Mutating a minibinder against an ArsR-type domain

An exposed beta strand, a patch of hydrophobic side chains on the neighbouring helices and a rim of loops make up the surface this binder covers. The target is a bacterial HTH arsR-type domain-containing protein. The 79-residue minibinder pairs one of its own strands with the exposed one and lays a helix across the patch.

Target sequence: MAPREHAHPALCDVELVTVLSALAEPTRLRIVRMLAAMEGERAWKDIDLPIAQSTLSHHLKILRNAGLVHNRSEGTRCFISLRDDELESRFPGLLESVLSCGDGLAPEGTRDA

Starting binder: QHSYSFEQIHAKKVTLKDGTEIDARLFKETRIVDGVKRVRLYFAGGGAKNADSPETQEDMMNAMLMLLDEAAARKKAAQ

Here is the predicted structure of the unmutated complex.
């Protein structure tokens, strides 16, 4: 068994493309949006994203390795949090832009004028 | 400038794929230190059997997602 499966990267060691790749999957984007909604004043936007057939533990590992979440699971207990302050320091404006696109930003259809 | 709260935001009985009924509970921990707010979601599934099996762990994580989704829907409806 490999040791330290629960390591979380320092965000200075995370490349932008890794973060974007982690968010480019419907279930992972939904997880991030739900976490952001529970943290504060953001309105929840339910986008039509099916729950993936893959295991949720795999999605959490990808989010963790991309520096998006801190999570730990112990038997019947699990915790998860969004690393929003660290993400804002490393990638200013990125998370807000991703979250805002589903929270009342004009859909692309409104640009037909 | 400093505060701590830990509140249960959702709870329901969830039936896992192995037939076990668990008390699934979702908590919101809020910590404010020097004006900086940090939130962590905490899930507990009381009553699970075979908690170390990969299948049970995946069911527990799916229950967590279900509780998160329902809590978010309740927050929206309360506005």
């Amino acid at each position: 068994m490999a040791p330290r499966e629960h390591a979380h990267p320092a965000l200075c060691d995370v490349e932008l493309v890794t973060v974007l790749s982690a968010l480019a999957e419907p279930t992972r984007l939904r997880i991030v949006r739900m976490l952001a909604a529970m943290e504060g004043e953001r309105a929840w936007k339910d986008i039509d994203l099916p729950i993936a057939q893959s295991t949720l533990s795999h999605h959490l590992k990808i989010l963790r390795n991309a520096g998006l979440v801190h999570n730990r699971s112990e038997g019947t207990r699990c915790f998860i949090s969004l690393r929003d302050d660290e993400l804002e320091s490393r990638f200013p404006g990125l998370l807000e832009s991703v979250l805002s696109c589903g929270d009342g930003l004009a859909p692309e259809g409104t640009r037909d004028a | 400038q400093h505060s701590y709260s830990f509140e249960q935001i959702h709870a329901k009985k969830v039936t896992l794929k192995d037939g076990t009924e668990i008390d699934a509970r979702l908590f919101k921990e809020t910590r404010i230190v020097d004006g900086v707010k940090r939130v962590r979601l905490y899930f507990a599934g009381g009553g699970a059997k075979n908690a170390d099996s990969p299948e049970t762990q995946e069911d527990m994580m799916n229950a967590m997602l279900m509780l998160l989704d329902e809590a978010a829907a309740r927050k929206k409806a309360a506005q």

Every structure and every effect on binding here is computed by a predictive model rather than measured. Mutations are always in the binder, and each round builds on the best design so far.

Round 1. K75, on the binder's helix, hydrogen bonds to the backbone of target A37. Is K75L an upgrade over the starting design?

Result: No, it is a large predicted downgrade, and the binder cannot be placed with confidence. Leucine's side chain cannot make that bond, which may be why.

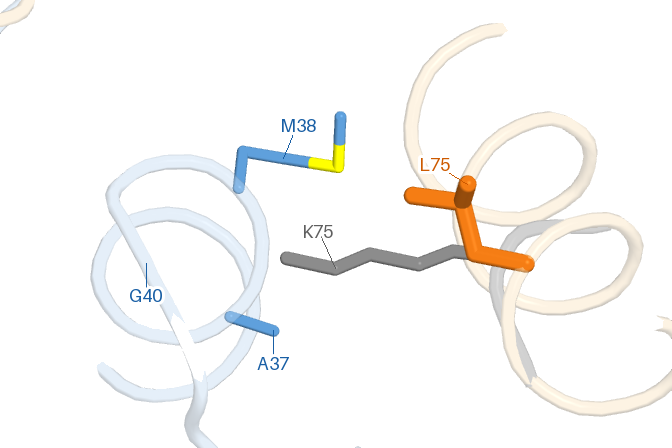
K75L overlaid on the earlier pose, with the old side chain gray, the new one orange and target A37, M38 and G40 blue. Dashes in these pictures mark polar contacts in a single prediction; some don't hold up in repeat predictions, and the text doesn't count them.

Round 2. R40, on the pairing strand, rests against target F79 and S81. What is the binding consequence of R40V?

Result: Sharply reduced predicted binding, with no reliable placement. Valine is probably too short to cover the same surface.

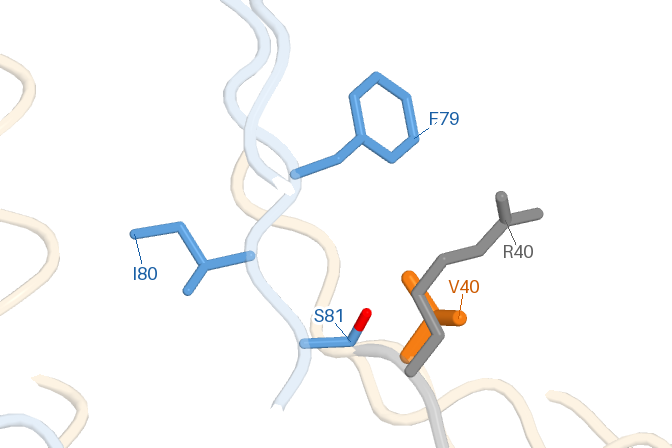
R40V beside target F79, I80 and S81.

Round 3. M61, on the binder's helix, sits against target L56, S57 and L60. What does M61I do to affinity?

Result: It lowers predicted affinity a great deal and leaves the pose uncertain. A stiff, branched isoleucine may not fit where flexible methionine does.

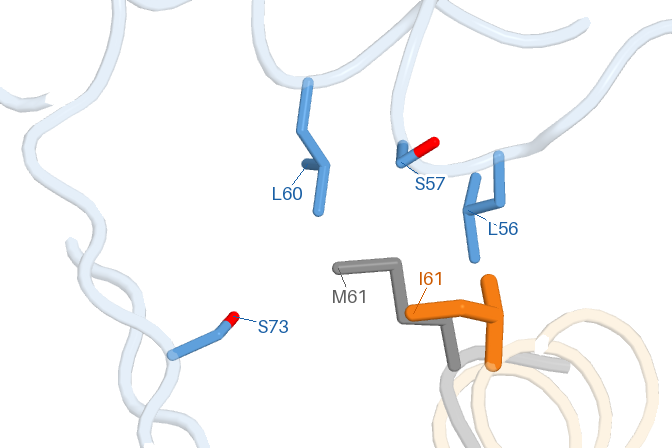
M61I overlaid near target L56, S57 and L60.

Round 4. Binder A48 and A51 graze the target loop at T76. Binder E58 touches target T55 and bonds to the backbone of L56 and S57, while binder M64 lies on target C78 and I80. How does A48L/A51L/E58K/M64E affect the bound state?

Result: The modelled bound state is strongly destabilised, with no dependable pose. Burying a charge at position 64 is a plausible cause, though it is not tested alone.

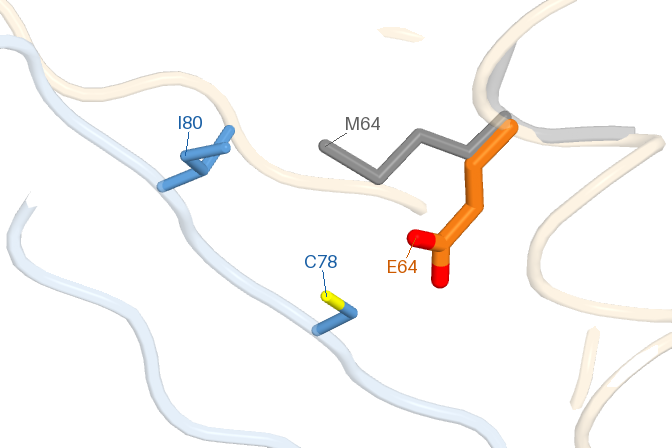
M64E overlaid near target C78 and I80.

Round 5. M61R puts arginine in place of the methionine touching target L56, S57 and L60. Is that a gain or a loss?

Result: Seemingly a heavy loss, and the predicted placement is unreliable. With isoleucine also faring badly, the site appears to prefer a side chain both flexible and nonpolar.

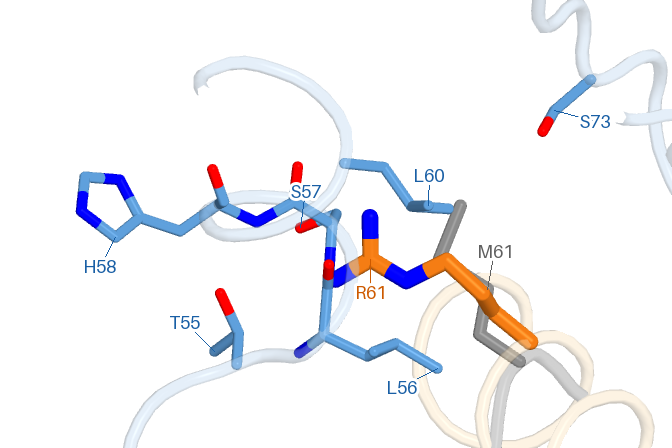
M61R overlaid near target L56, S57 and L60.

Round 6. Binder K37 and K75 bond to the target backbone at E39 and A37, respectively. Binder V39 touches target E39, and binder L41 lies on target L35 and M38 while pairing with I80's backbone. Is K37S/V39L/L41V/K75T an upgrade?

Result: No, it is a steep predicted downgrade without a trustworthy pose. Shortening both lysines may cost their hydrogen bonds, but any of the mutations could contribute.

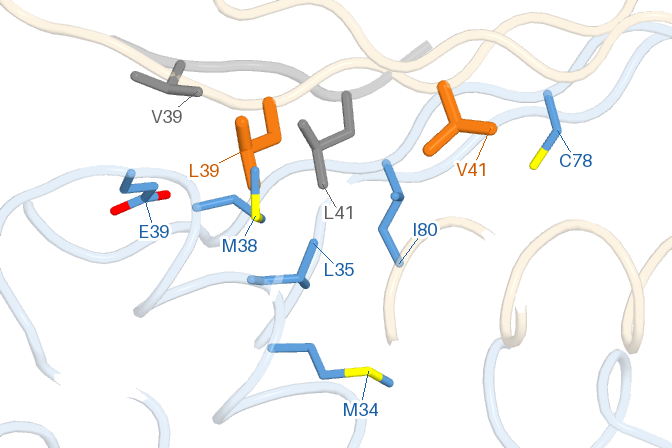
L41V and V39L overlaid near target L35, M38, E39 and I80.

Round 7. Binder R40 and L41 cover the target strand from F79 to S81, with L41 also reaching target L35 and M38. Binder E58 meets target T55 to S57, and binder M64 meets target C78 and I80. What does R40K/L41F/E58G/M64S mean for binding?

Result: Much weaker predicted binding, and an unresolved pose. Glycine and serine could strip away packing and loosen the helix, although the individual effects cannot be separated.

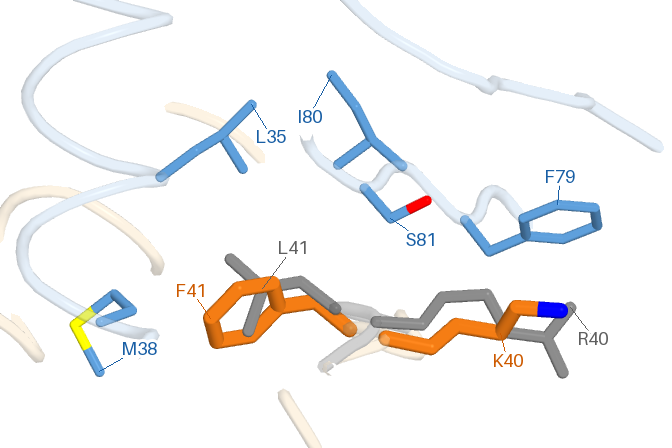
L41F and R40K overlaid near target L35, M38, F79 and S81.

Round 8. Binder L41 contacts target L35 and M38, and binder L65 contacts target M34, I51 and L56. Binder A51 skims target G75 and T76, and binder E58 meets target T55 to S57. What does L41K/A51G/E58H/L65I do to affinity?

Result: Computed affinity falls steeply, and no convincing pose emerges. A charged lysine on the hydrophobic patch is one suspect among several.

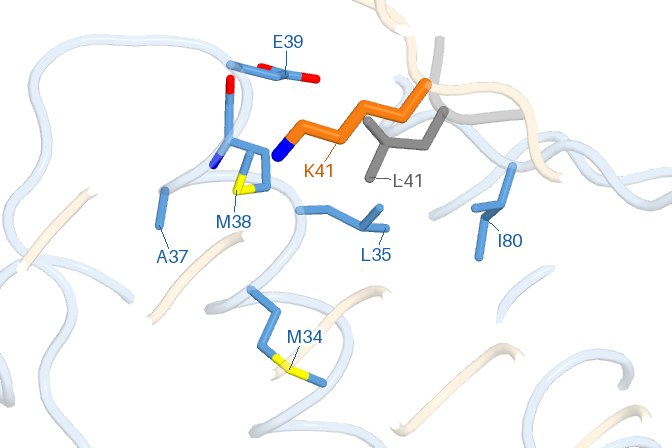
L41K overlaid near target L35, M38 and I80.

Round 9. G45, on the pairing strand, shares a backbone hydrogen bond with target T76. What is the impact of G45Q on the bound state?

Result: It is predicted to be destabilised, with the placement in doubt. Glutamine could make the same backbone bond, so glycine's small size or flexibility may be what matters.

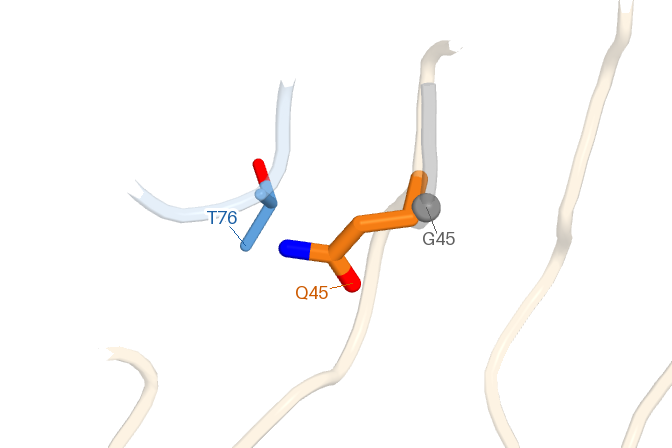
G45Q overlaid near target T76.

Round 10. Next door, binder A44 only brushes target T76. Is A44E a gain or a loss for binding?

Result: A predicted gain, and this becomes the best design so far. E44 lies against target R77, and binder A51 settles onto target G75. A longer, negative side chain probably suits the positive arginine.

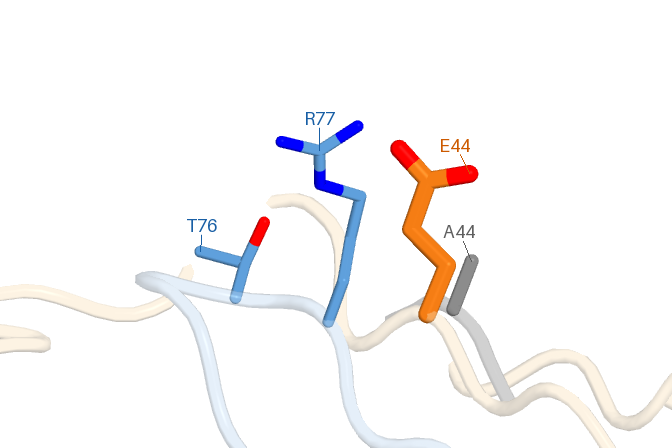
A44E beside target T76 and R77.

Round 11. Binder H10 has no consistent partner, while R40 touches target F79 and S81, and E44 touches target R77. Binder D69 forms a salt bridge with target R30 and rests on M34. Is H10F/R40E/E44A/D69E an upgrade over the best design so far?

Result: No, it is a major predicted downgrade, with no secure pose. It undoes the last gain and reverses the charge at a position already sensitive to valine, and both may contribute.

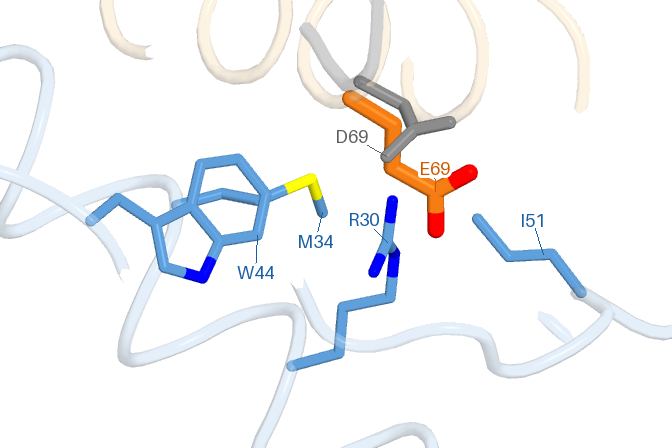
D69E overlaid near target R30, M34, W44 and I51.

Round 12. Binder I9 and A71 lightly touch target M38, binder A48 grazes target T76, and binder A51 sits on target G75. What is the binding consequence of I9L/A48R/A51T/A71M?

Result: Greatly reduced binding in the model, which cannot settle on a pose. Larger side chains in place of the alanines may crowd the interface.

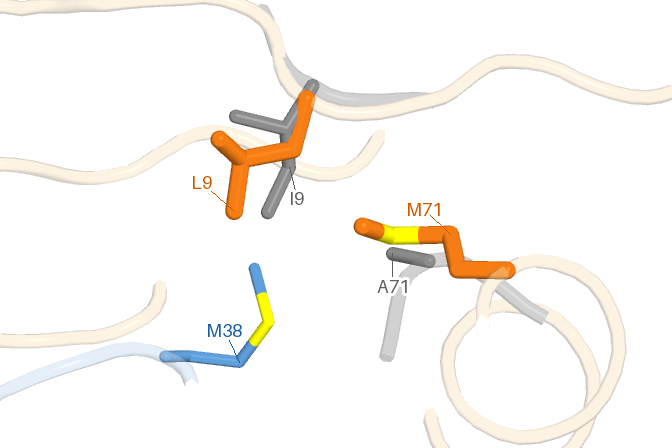
A71M and I9L overlaid near target M38.

Round 13. Binder E58 now rests on target S57 and hydrogen bonds to it. What does E58L do to affinity?

Result: It lowers predicted affinity sharply. L58 still touches S57 but loses the bond, and binder N62 loses its packing against target L56. The polar contact may help position the helix.

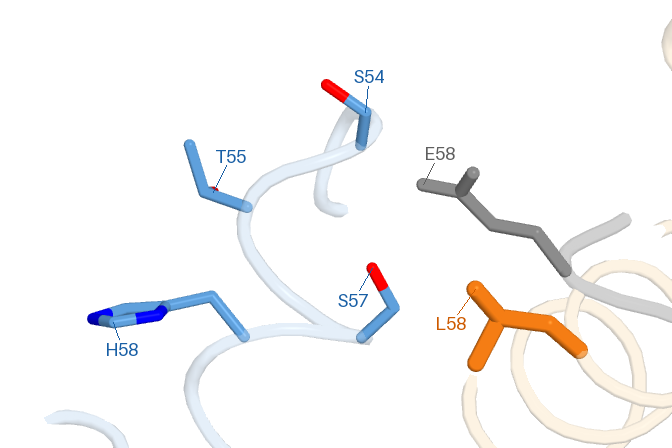
E58L beside target S54, T55, S57 and H58.

Round 14. Y42, on the pairing strand, lies across target R77 and F79. How does Y42I affect the bound state?

Result: The modelled bound state is stabilised, and Y42I is carried forward. I42 keeps only the F79 contact, and binder R40 comes near the like-charged target R72. These contacts do not explain the gain, though isoleucine's preference for strands might.

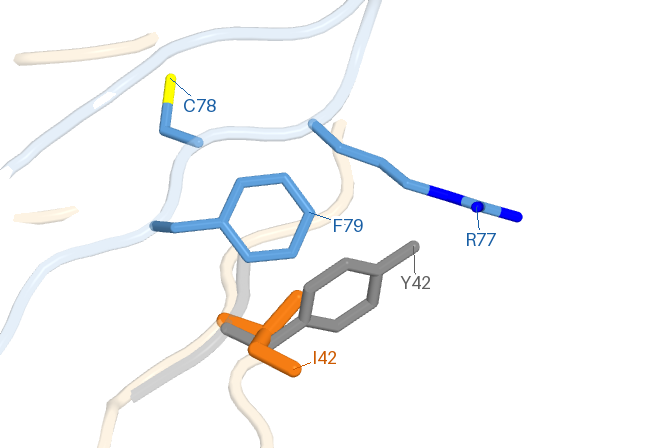
Y42I beside target R77, C78 and F79.

Round 15. K28, on another binder strand, bonds to the backbone of target M38 and E39 and leans on E39. Is K28H a gain or a loss?

Result: Seemingly a loss, by the prediction. H28 bonds to and touches M38 but gives up E39. Lysine's reach and positive charge probably suit that acidic spot better.

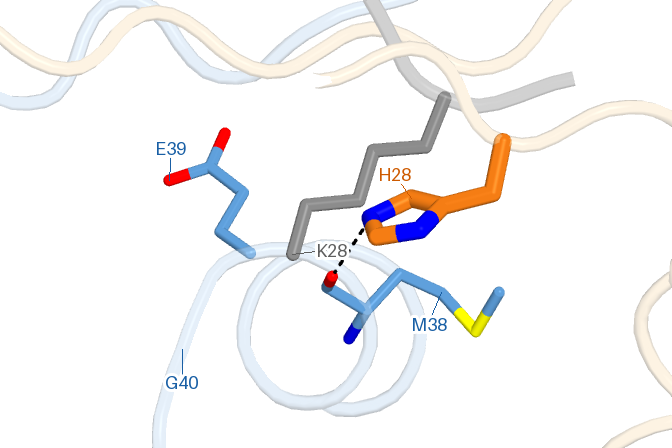
K28H beside target M38, E39 and G40.

Round 16. Binder L41 lies on target L35 and M38, and binder N62 just reaches target Q53 and L56. Binder E44 and K76 form salt bridges with target R77 and D46, respectively, and K76 also touches target K45. Is L41F/E44S/N62Y/K76Y an upgrade?

Result: Yes, it is a predicted upgrade, and the whole set is kept. F41 retains leucine's contacts and adds target E39. Y62 rests on target Q53 and L56 and bonds to the backbone of I51, while Y76 covers target A43, W44 and K45. S44 only grazes target T76. Elsewhere, binder Q57, D59 and M61 gain contacts with target S73, Q53 and N71, respectively.

Broader aromatic packing may outweigh the lost salt bridges, but no single mutation can take the credit. L41F also appears in round 7, so its companions evidently matter.

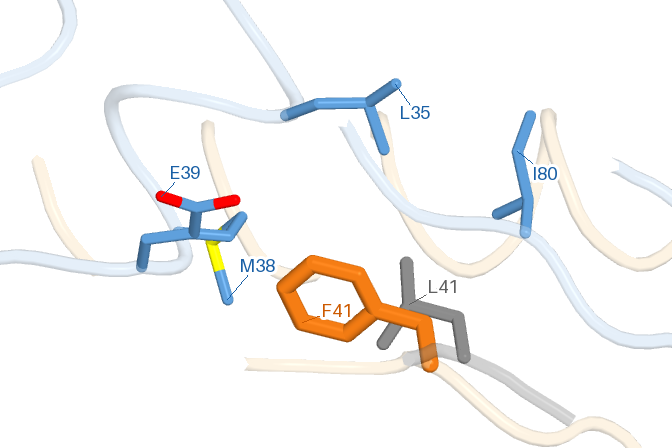
L41F beside target L35, M38, E39 and I80.

Round 17. Binder V39 sits against target E39. What does V39L mean for binding?

Result: Reduced predicted binding. L39 only skims target L35, A36, A37 and S81, and binder K28 and K37 lose their bonds to target E39. The longer side chain seems to disturb this whole corner.

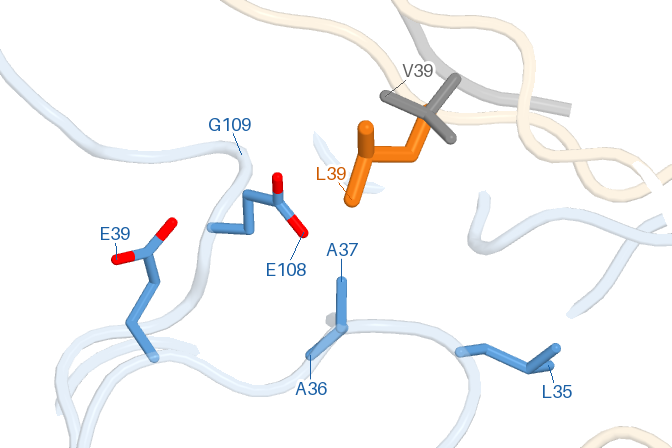
V39L beside target L35, A36, A37 and E39.

Round 18. Binder F43 pairs with and rests on target C78, while binder V39, Q57 and Q79 touch target E39, S73 and A43, respectively. What does V39I/F43H/Q57M/Q79D do to affinity?

Result: Predicted affinity drops a long way, and the pose changes. H43 pairs with target I80 and contacts L35, I39 grazes target D84, M57 meets target L60, and D79 has no lasting partner. The strand appears to slip out of register, though the responsible mutation is unclear.

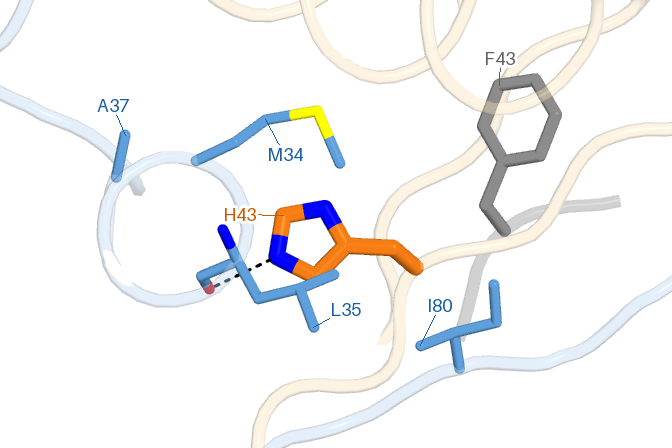
F43H near target M34, L35, A37 and I80, with the old binder laid onto the new pose.

Round 19. Binder K17, F43 and A72 contact target Q53, C78 and M38, respectively. Binder K75 bonds to the backbone of target A37 and G40 and touches E41. How does K17M/F43Y/A72E/K75D affect the bound state?

Result: The computed bound state is strongly destabilised. Y43 keeps its contacts, M17 adds target S54 and E72 adds target W44, but D75 loses hold of the target. Binder M60 gains target C78, while binder A71 leaves target M38. Losing the lysine is a likely contributor, as in round 1, and the new negative charges may sit poorly near target E41.

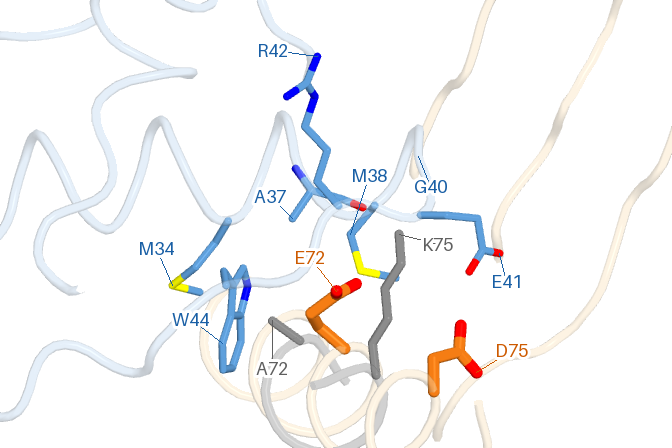
A72E and K75D beside target A37, M38, G40, E41 and W44.

The best design overall comes from round 16. It differs from the start by L41F/Y42I/A44S/N62Y/K76Y, is predicted to bind far better, and has a confidently modelled interface.

Final binder: QHSYSFEQIHAKKVTLKDGTEIDARLFKETRIVDGVKRVRFIFSGGGAKNADSPETQEDMMYAMLMLLDEAAARKYAAQ

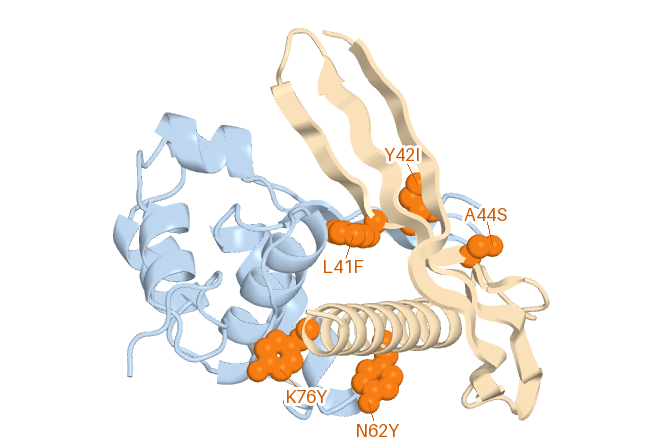
The final complex, with the target pale blue, the binder pale orange and side chains that differ from the start as orange spheres.

What does this target want from a binder? The predictions favor a strand held in register, with binder positions 41, 43 and 45 pairing with the backbone of target I80, C78 and T76. Along it they favor valine at 39, arginine at 40, a large hydrophobic residue at 41, isoleucine over tyrosine at 42 and glycine at 45. Glutamate beats alanine at 44, although the best design manages with serine.

On the binder's helix, they favor flexible methionine at 61 amid hydrophobic neighbours at 64, 65 and 68, and glutamate over leucine at 58. Tyrosines at 62 and 76 are supported as part of a set. Lysines at 28 and 75 suit the exposed target backbone from A37 to G40. The predictions argue against replacing those lysines, shortening position 40, adding bulk at 39 or 45, or putting charge into the hydrophobic centre of the interface.